The target is a bacterial glutathione transferase, and the parent sequence is a nanobody numbered sequentially along the chain shown.

Target: MKLYGHPGSTCTRKVLATLAEKGEEVEFVLVDLMGGEQKSLAHLARQPFGVVPVLEDGGFVLYESGAIVRYLDDRLPGARLVPADPRARAEMERWISVEHSYLAKPVSGILFQKVIAPMRGGRPDGAVVDEARAEAARVLDVVDAALAGRAYLAGDGFSLAEIGYLPVVESLFVAGEGELVASRENVAAWWDRVSGRPSWRRVIGKA

Starting nanobody: EVQLVESGGGLVQAGGSLRLSCVASGIIVKYSVLAWYRQPPGNERDWVATIEGSKLYYADSVKGRFTVSRDNAKNTLYLQMNSLEPEDTATYYCWDLGHQIWGQGTLVTVSS

The predicted pose of the binder on its target:
Amino acid sequence: MKLYGHPGSTCTRKVLATLAEKGEEVEFVLVDLMGGEQKSLAHLARQPFGVVPVLEDGGFVLYESGAIVRYLDDRLPGARLVPADPRARAEMERWISVEHSYLAKPVSGILFQKVIAPMRGGRPDGAVVDEARAEAARVLDVVDAALAGRAYLAGDGFSLAEIGYLPVVESLFVAGEGELVASRENVAAWWDRVSGRPSWRRVIGKA
Amino acid sequence: EVQLVESGGGLVQAGGSLRLSCVASGIIVKYSVLAWYRQPPGNERDWVATIEGSKLYYADSVKGRFTVSRDNAKNTLYLQMNSLEPEDTATYYCWDLGHQIWGQGTLVTVSS
């Protein structure tokens, strides 16, 4: 199977983390976002909105990282990442939705300003970074309160909720914003548990 | 495990040339976003050059003198450094965006 993506894409890394939890490898194909390849006829035939990631599994083409990770959890053997219990599954879905709706954009903004733009010759916009940091902090306050007395976002088990947060929270450390995590007791303890997993260590090239 | 191993550093007189290599394992250079950084003695790491798909980016201080390239068959990233100046003295590192992994670095010393 093939994964069309970009290394700076947190949505791409959600798919990579899911594959790693399943013990699966993928043919990774870089989509040249700066060269406009995502808007080529070939890519638009795979993904009509001109974005990444896209999974190709034989003749099956699927986009939207949320759909991809659920497909992979069903298709691939190993421990299930979607809880069977309806309430645990609802909690999983809630936290996935929170990440998508409120955390993804500010963290992507921080990563772009502090890492991506500089390695292309650009300069960070301090006002954009400050606003994004405040937005991320508000979301992490909500997550911190929810993690009080819990090992994982959906309760007792590692789930697709953690998959949704792993690359986004990792991007904060990459961008030198790790204090947003470290200053929040429950988030910090949770991060220590989930970031130490062999699967995630493999995704980030440390195992 | 992802590893990046730089080589090709050394002592060179001003106006000279060097070619640095970064041999990668655990990634496919063709599909990677890779960069060169340098750390002058006692200073922070500075960005030098990036290869991202079809695009090449250079810091203003090295434009026209340095060229980044890759050899997909050898899974290797290169930095060709021409018209070297004493200000180019630094430890040079390659970096992989996808895994956020640094090499160990190779020292370049440019004497006046």

Every structure and every effect below is computed from a predicted model of the complex; none has been tested by experiment.

## Round 1: G98P

The outcome of G98P is no real change in predicted binding to the target. G98 sits in CDR3 and makes only light contact with the target's P7, R13 and V203. P98 packs against G8, and its backbone hydrogen-bonds to R13. Elsewhere, Y31 of the binder gains a backbone hydrogen bond to H6 and contact with D32, while V33 trades P7 for M34. Against that, W47 loses its hydrogen bond to the backbone of M119, and E52 loses its hydrogen bond to H6. The gains and losses plausibly offset each other. The parent sequence stays as it was.

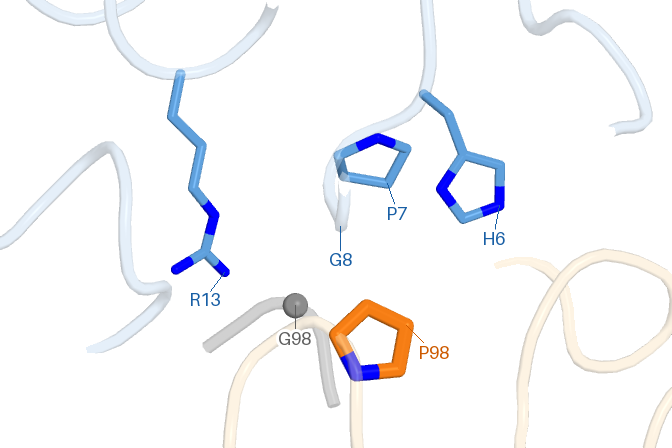
Close-up of G98P, with the old side chain in gray, the new one in orange and target residues H6, P7, G8 and R13 in blue. Throughout, dashed lines are the polar contacts of just the one model drawn; the text follows the consensus of the predictions, so the two can differ.

## Round 2: S54K/L97R

S54K/L97R is a predicted loss for binding. In CDR2, S54 hydrogen-bonds to the target's D32 through both its backbone and its side chain; K54 has no lasting contact, despite carrying the charge opposite to D32. In CDR3, L97 lies against P7, I116 and M119. R97 keeps the last two and exchanges P7 for M34, which puts a charged group on a largely apolar patch. The binder also shifts on the target, and V2 loses its packing on G205. The mismatch at position 97 and the lost D32 contacts may both contribute, but the round cannot separate them. The parent sequence is unchanged.

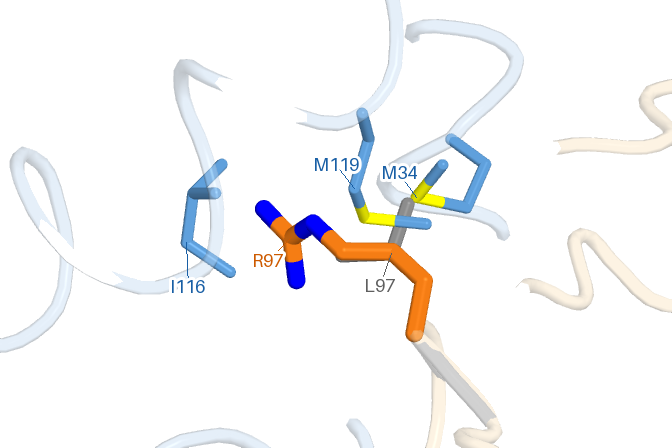
Close-up of L97R, with the old binder laid onto the new pose and target residues M34, I116 and M119 drawn.

## Round 3: S32R

In simulations of the complex with the target, the S32R variant is predicted to bind far less favorably than the parent sequence. S32 is a small CDR1 residue that just grazes the target's L30. The model cannot place R32 with any confidence, so there are no new contacts to describe. A long, charged side chain beside an apolar leucine is a plausible source of trouble, though the contacts alone do not account for so large an effect. The edit is not kept.

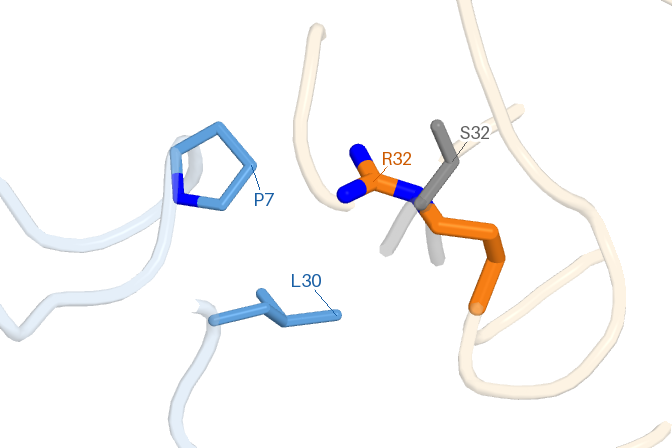
Close-up of S32R, with target residues P7 and L30 drawn.

## Round 4: E52Q/I101L

The short account of E52Q/I101L is that it is predicted to bind the target much worse. E52, in CDR2, hydrogen-bonds to the target's H6 and forms a salt bridge with R120. Q52 still hydrogen-bonds to H6, adds a hydrogen bond to D32 and packs on D32 and M34, but a neutral amide cannot form the salt bridge. In CDR3, I101 lightly touches I204, G205 and K206, and L101 keeps only the slight contact with K206. Loss of the charge pairing with R120 is a likely factor, although the second edit leaves its share uncertain. The parent sequence stands.

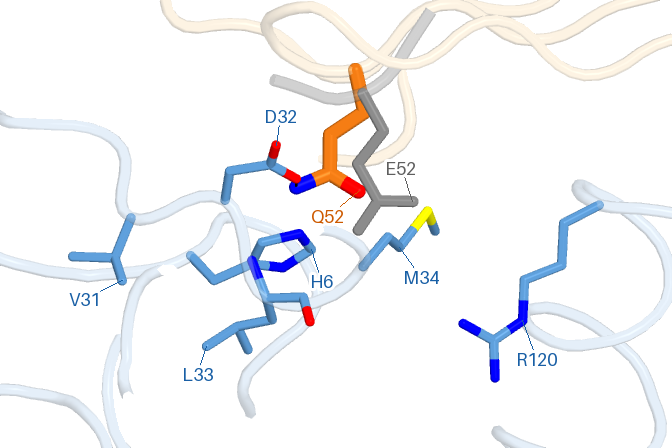
Close-up of E52Q, with target residues H6, V31, D32, L33, M34 and R120 drawn.

## Round 5: G53Y/I101M

G53Y/I101M against the parent sequence, in predicted binding: a large advantage to the parent sequence. G53, in CDR2, has slight contact with the target's L30 and D32. Y53 does more on its own account, with a hydrogen bond to H6 and packing on M34. In CDR3, M101 loses the light touch that I101 has on I204, G205 and K206. Nearby, E52 no longer hydrogen-bonds to H6, W47 loses its hydrogen bond to the backbone of M119, and V33 comes away from P7. The bulk of Y53 may disturb its neighbors more than its new contacts repay, but neither edit is isolated. Neither is carried forward.

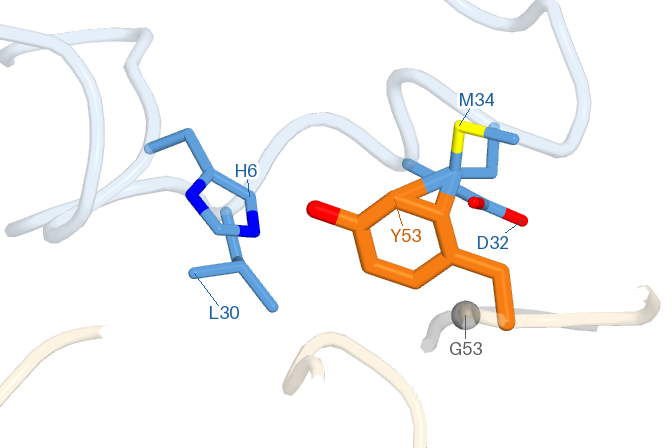
Close-up of G53Y, with target residues H6, L30, D32 and M34 drawn.

## Round 6: Q100R

When Q100R is modeled, the complex with the target is stabilized. Q100, in CDR3, only packs on the target's V174. R100 keeps that contact, forms a salt bridge with E170, hydrogen-bonds to the backbone of P7 and packs on R13. It also brings its positive charge close to that of R13, an unfavorable pairing. The attraction to E170 probably outweighs this repulsion. Q100R joins the parent sequence.

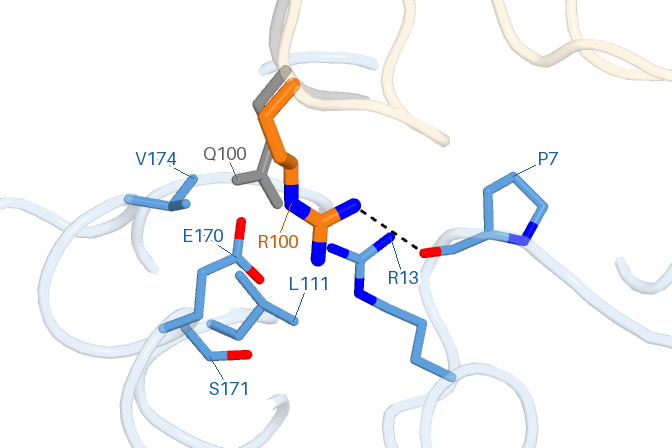
Close-up of Q100R, with target residues P7, R13, L111, E170, S171 and V174 drawn.

## Round 7: H99Y

The outcome of H99Y is no real change in predicted binding to the target. H99, in CDR3, packs on the target's I204 and G205; Y99 keeps both and reaches P7 as well. At the same time V33 swaps P7 for M34, E52 loses its hydrogen bond to H6, and the backbone of S54 loses its hydrogen bond to D32. The larger aromatic ring seems to suit this surface, but the polar losses may cancel its benefit. The parent sequence keeps H99.

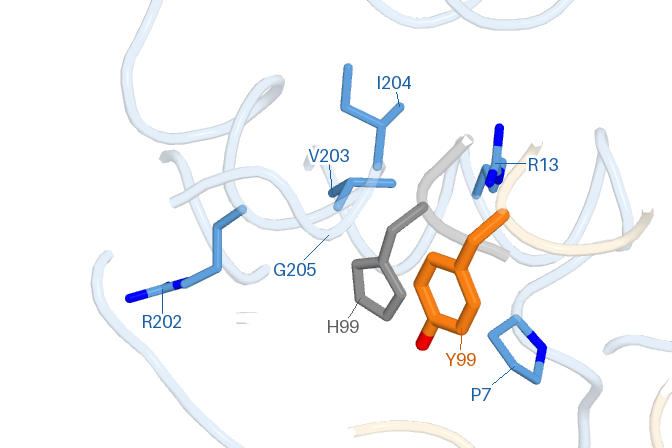
Close-up of H99Y, with target residues P7, R13, R202, V203, I204 and G205 drawn.

## Round 8: E52D/L97I

E52D/L97I is a large predicted loss for binding. D52 keeps the hydrogen bond to the target's H6 and packs on M34, but the salt bridge with R120 is gone. I97 has only weak contact with I116 and M119 and none with P7, where L97 packs on all three. The salt bridge between R100 and E170 also disappears. Aspartate has the same charge as glutamate but is shorter, so it may not reach R120 well; the weaker apolar contact at 97 could matter too, and the two are not separated. The parent sequence is retained.

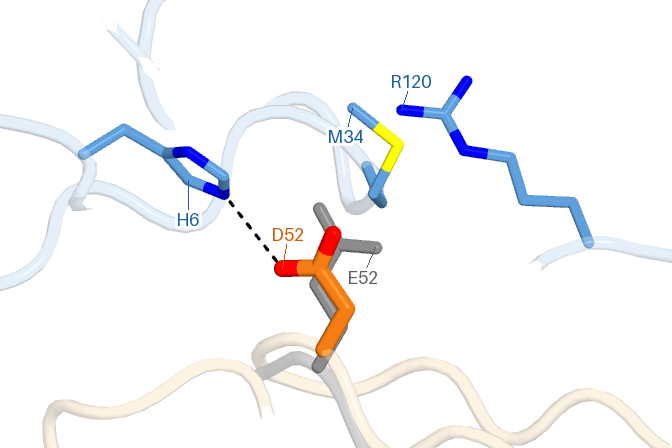
Close-up of E52D, with target residues H6, M34 and R120 drawn.

## Round 9: G98P

In simulations of the complex with the target, the G98P variant, now built alongside R100, is predicted to bind less favorably than the parent sequence. Here the backbone of G98 already hydrogen-bonds to the target's R13, so P98 keeps that bond rather than adding it, and packs on H6 and G8. Meanwhile V33 leaves P7 for M34, E52 loses its hydrogen bond to H6, and the backbone of S54 loses its hydrogen bond to D32. The extra packing may be too little to cover those polar losses. G98 remains.

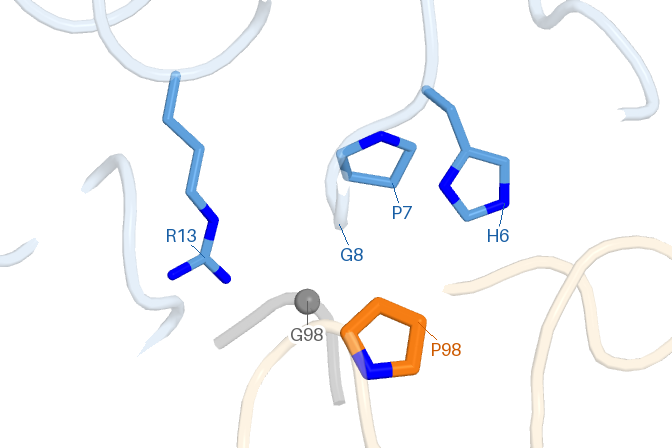
Close-up of G98P in the R100 background, with target residues H6, P7, G8 and R13 drawn.

## Round 10: V33M

Put simply, the V33M variant is predicted to bind the target about the same. V33, in CDR1, packs on the target's P7 and L30. M33 gives up both and packs on M119 instead, as the binder shifts on the surface. Y31 gains a backbone hydrogen bond to H6 and packing on D32, while E52 loses its hydrogen bond to H6 and S54 loses both of its hydrogen bonds to D32. One set of apolar and polar contacts appears to replace another of similar worth. The parent sequence keeps V33.

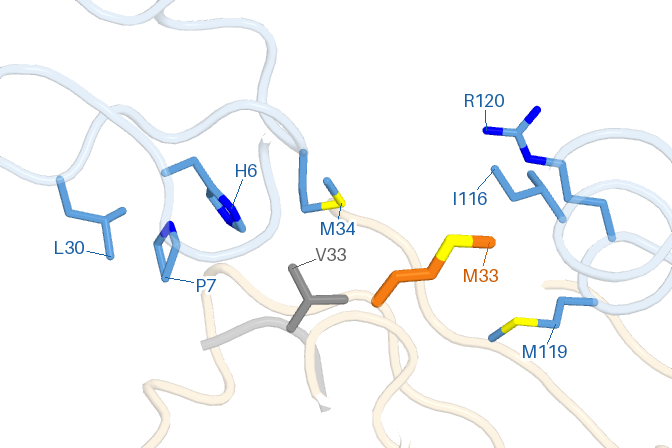
Close-up of V33M, with target residues H6, P7, L30, M34, I116, M119 and R120 drawn.

## Round 11: L56I

L56I against the parent sequence, in predicted binding: advantage to the parent sequence. L56 is in CDR2 and has no lasting contact with the target, and neither does I56. No other contact changes are seen, so the interface offers no explanation for the loss. L56 stays.

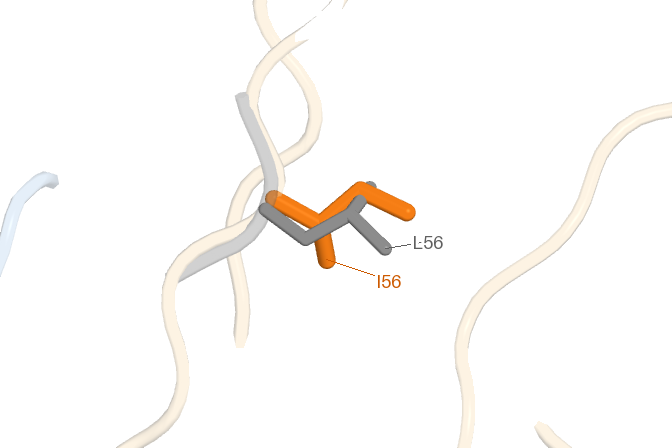
Close-up of L56I, with no target residue close enough to be drawn.

## Round 12: V33M/H99Y

When V33M/H99Y is modeled, the complex with the target is stabilized. M33 packs on the target's M34 and M119, and Y99 packs on P7, I204 and G205. Y31 gains a backbone hydrogen bond to H6 and contact with D32. The hydrogen bonds from E52 to H6 and from S54 to D32 are lost. Each edit alone is predicted to be neutral in this same parent sequence, so the gain appears to belong to the pair. One possible reason is that Y99 covers P7 once M33 has left it, keeping more apolar surface buried. Both edits are carried forward.

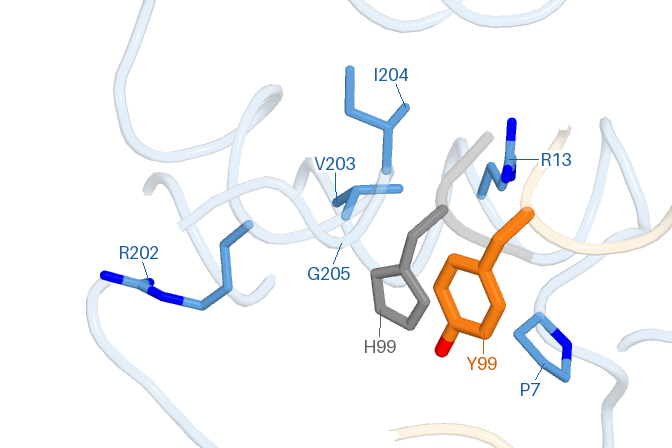
Close-up of H99Y from the V33M/H99Y variant, with target residues P7, R13, R202, V203, I204 and G205 drawn.

## Round 13: G98P

The outcome of G98P, placed beside M33, Y99 and R100, is a gain in predicted binding to the target. P98 packs on the target's G8, while the backbone hydrogen bond to R13 is lost. R100 adds packing on F173, and its charge now lies near K206 instead of R13. I101 gains packing on G205, and Y99 gives up P7. The added apolar contacts around R100 and I101 may explain the gain. The same edit is predicted to be neutral in the starting sequence and harmful with R100 alone, so its value depends on its neighbors. P98 enters the parent sequence.

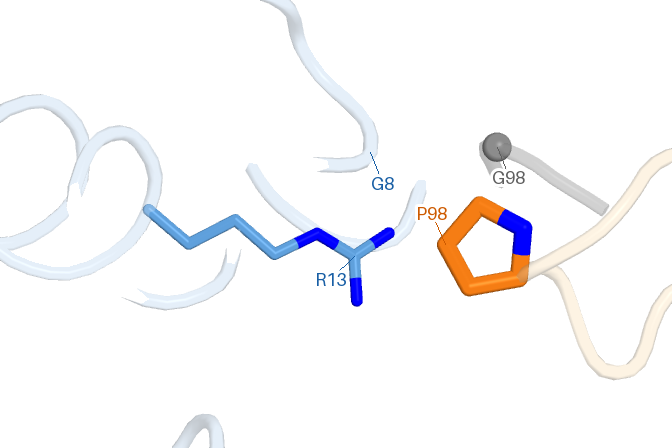
Close-up of G98P beside M33, Y99 and R100, with target residues G8 and R13 drawn.

## Round 14: P98W

P98W is a predicted loss for binding. W98 makes more contacts of its own than P98, packing on the target's H6, G8 and M34 with a backbone hydrogen bond to R13, and Y99 regains P7. However, R100 loses both its salt bridge with E170 and its packing on F173. The large ring probably costs more at R100 than it earns locally. P98 is kept.

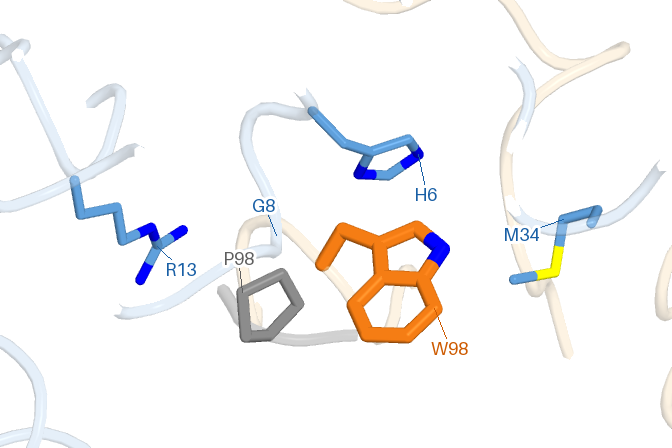
Close-up of P98W, with target residues H6, G8, R13 and M34 drawn.

## Round 15: M33I

In simulations of the complex with the target, the M33I variant is predicted to bind far less favorably than the parent sequence. M33 packs on the target's M119, whereas I33 packs on M34. Y99 regains P7, but W95 loses V174 and I101 loses K206. Isoleucine is just as apolar but shorter, and the lost M119 contact is a likely part of the cost. M33 stays.

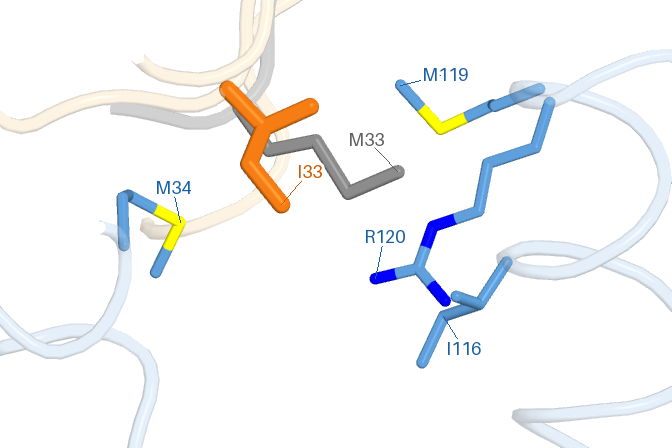
Close-up of M33I, with target residues M34, I116, M119 and R120 drawn.

## Round 16: G53A

In brief, the G53A variant is predicted to bind the target worse. G53 has slight contact with the target's M34, and A53 packs on it more fully. P98 regains its backbone hydrogen bond to R13 and Y99 regains P7, but R100 loses F173 and I101 loses G205. Even one added methyl group seems to be paid for by lost apolar contacts in CDR3. G53 remains.

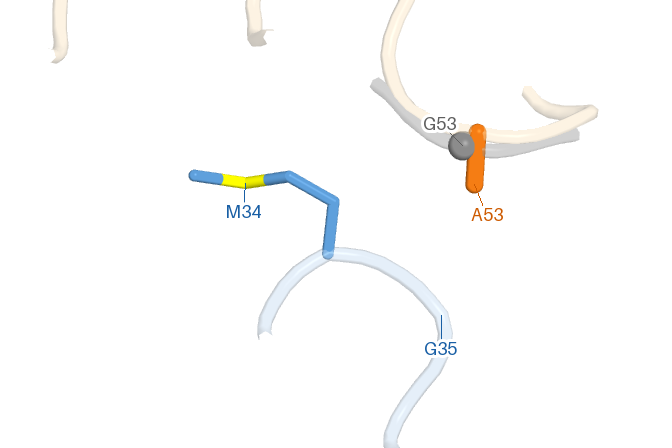
Close-up of G53A, with target residues M34 and G35 drawn.

## The final sequence

The best design carries V33M/G98P/H99Y/Q100R, and its predicted binding is far better than that of the starting nanobody.

Final nanobody: EVQLVESGGGLVQAGGSLRLSCVASGIIVKYSMLAWYRQPPGNERDWVATIEGSKLYYADSVKGRFTVSRDNAKNTLYLQMNSLEPEDTATYYCWDLPYRIWGQGTLVTVSS

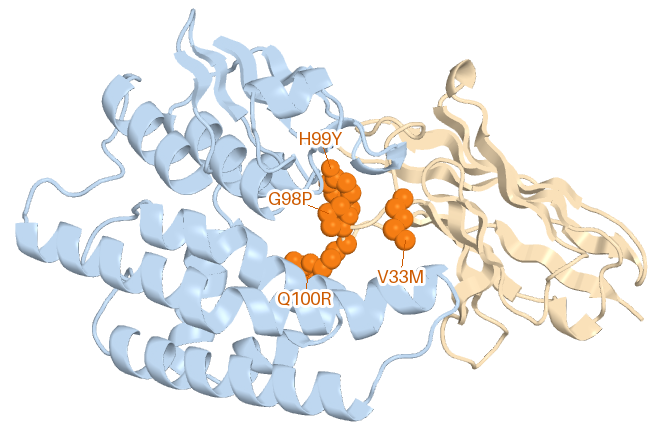
The whole final complex, with the target in pale blue, the binder in pale orange and the side chains at M33, P98, Y99 and R100 as orange spheres.

## What this target wants from a binder

The predictions favor a binder that joins apolar packing to two well-placed charges. Position 100 wants arginine, which can pair with the target's E170 while packing on V174. Position 52 appears to want glutamate, which pairs with R120; both the neutral and the shorter replacement lose that salt bridge and are predicted to fare much worse, though each comes with a second edit.

Position 33 favors a long, flexible apolar side chain such as methionine against M119, with tyrosine at 99 covering I204 and G205. The methionine and tyrosine help as a pair, not singly. Leucine at 97 suits the apolar patch of I116 and M119, and arginine or isoleucine there looks unhelpful, again with the doubt of paired edits. Proline at 98 is worth having only in the right surroundings, and tryptophan there appears too disruptive.

Position 53 favors glycine, and position 32 favors a small residue over arginine. Leucine at 56 is best left alone, for reasons the contacts do not show. Isoleucine at 101 also seems worth keeping, though its replacements are never tried alone. W47, T50, Y57 and W95 contribute contacts around M119 and R120 in the final model, but no round edits them, so their importance is inferred from position only.

The broader lesson is that new contacts at an edited residue do not guarantee a predicted gain: what the neighbors lose counts as well.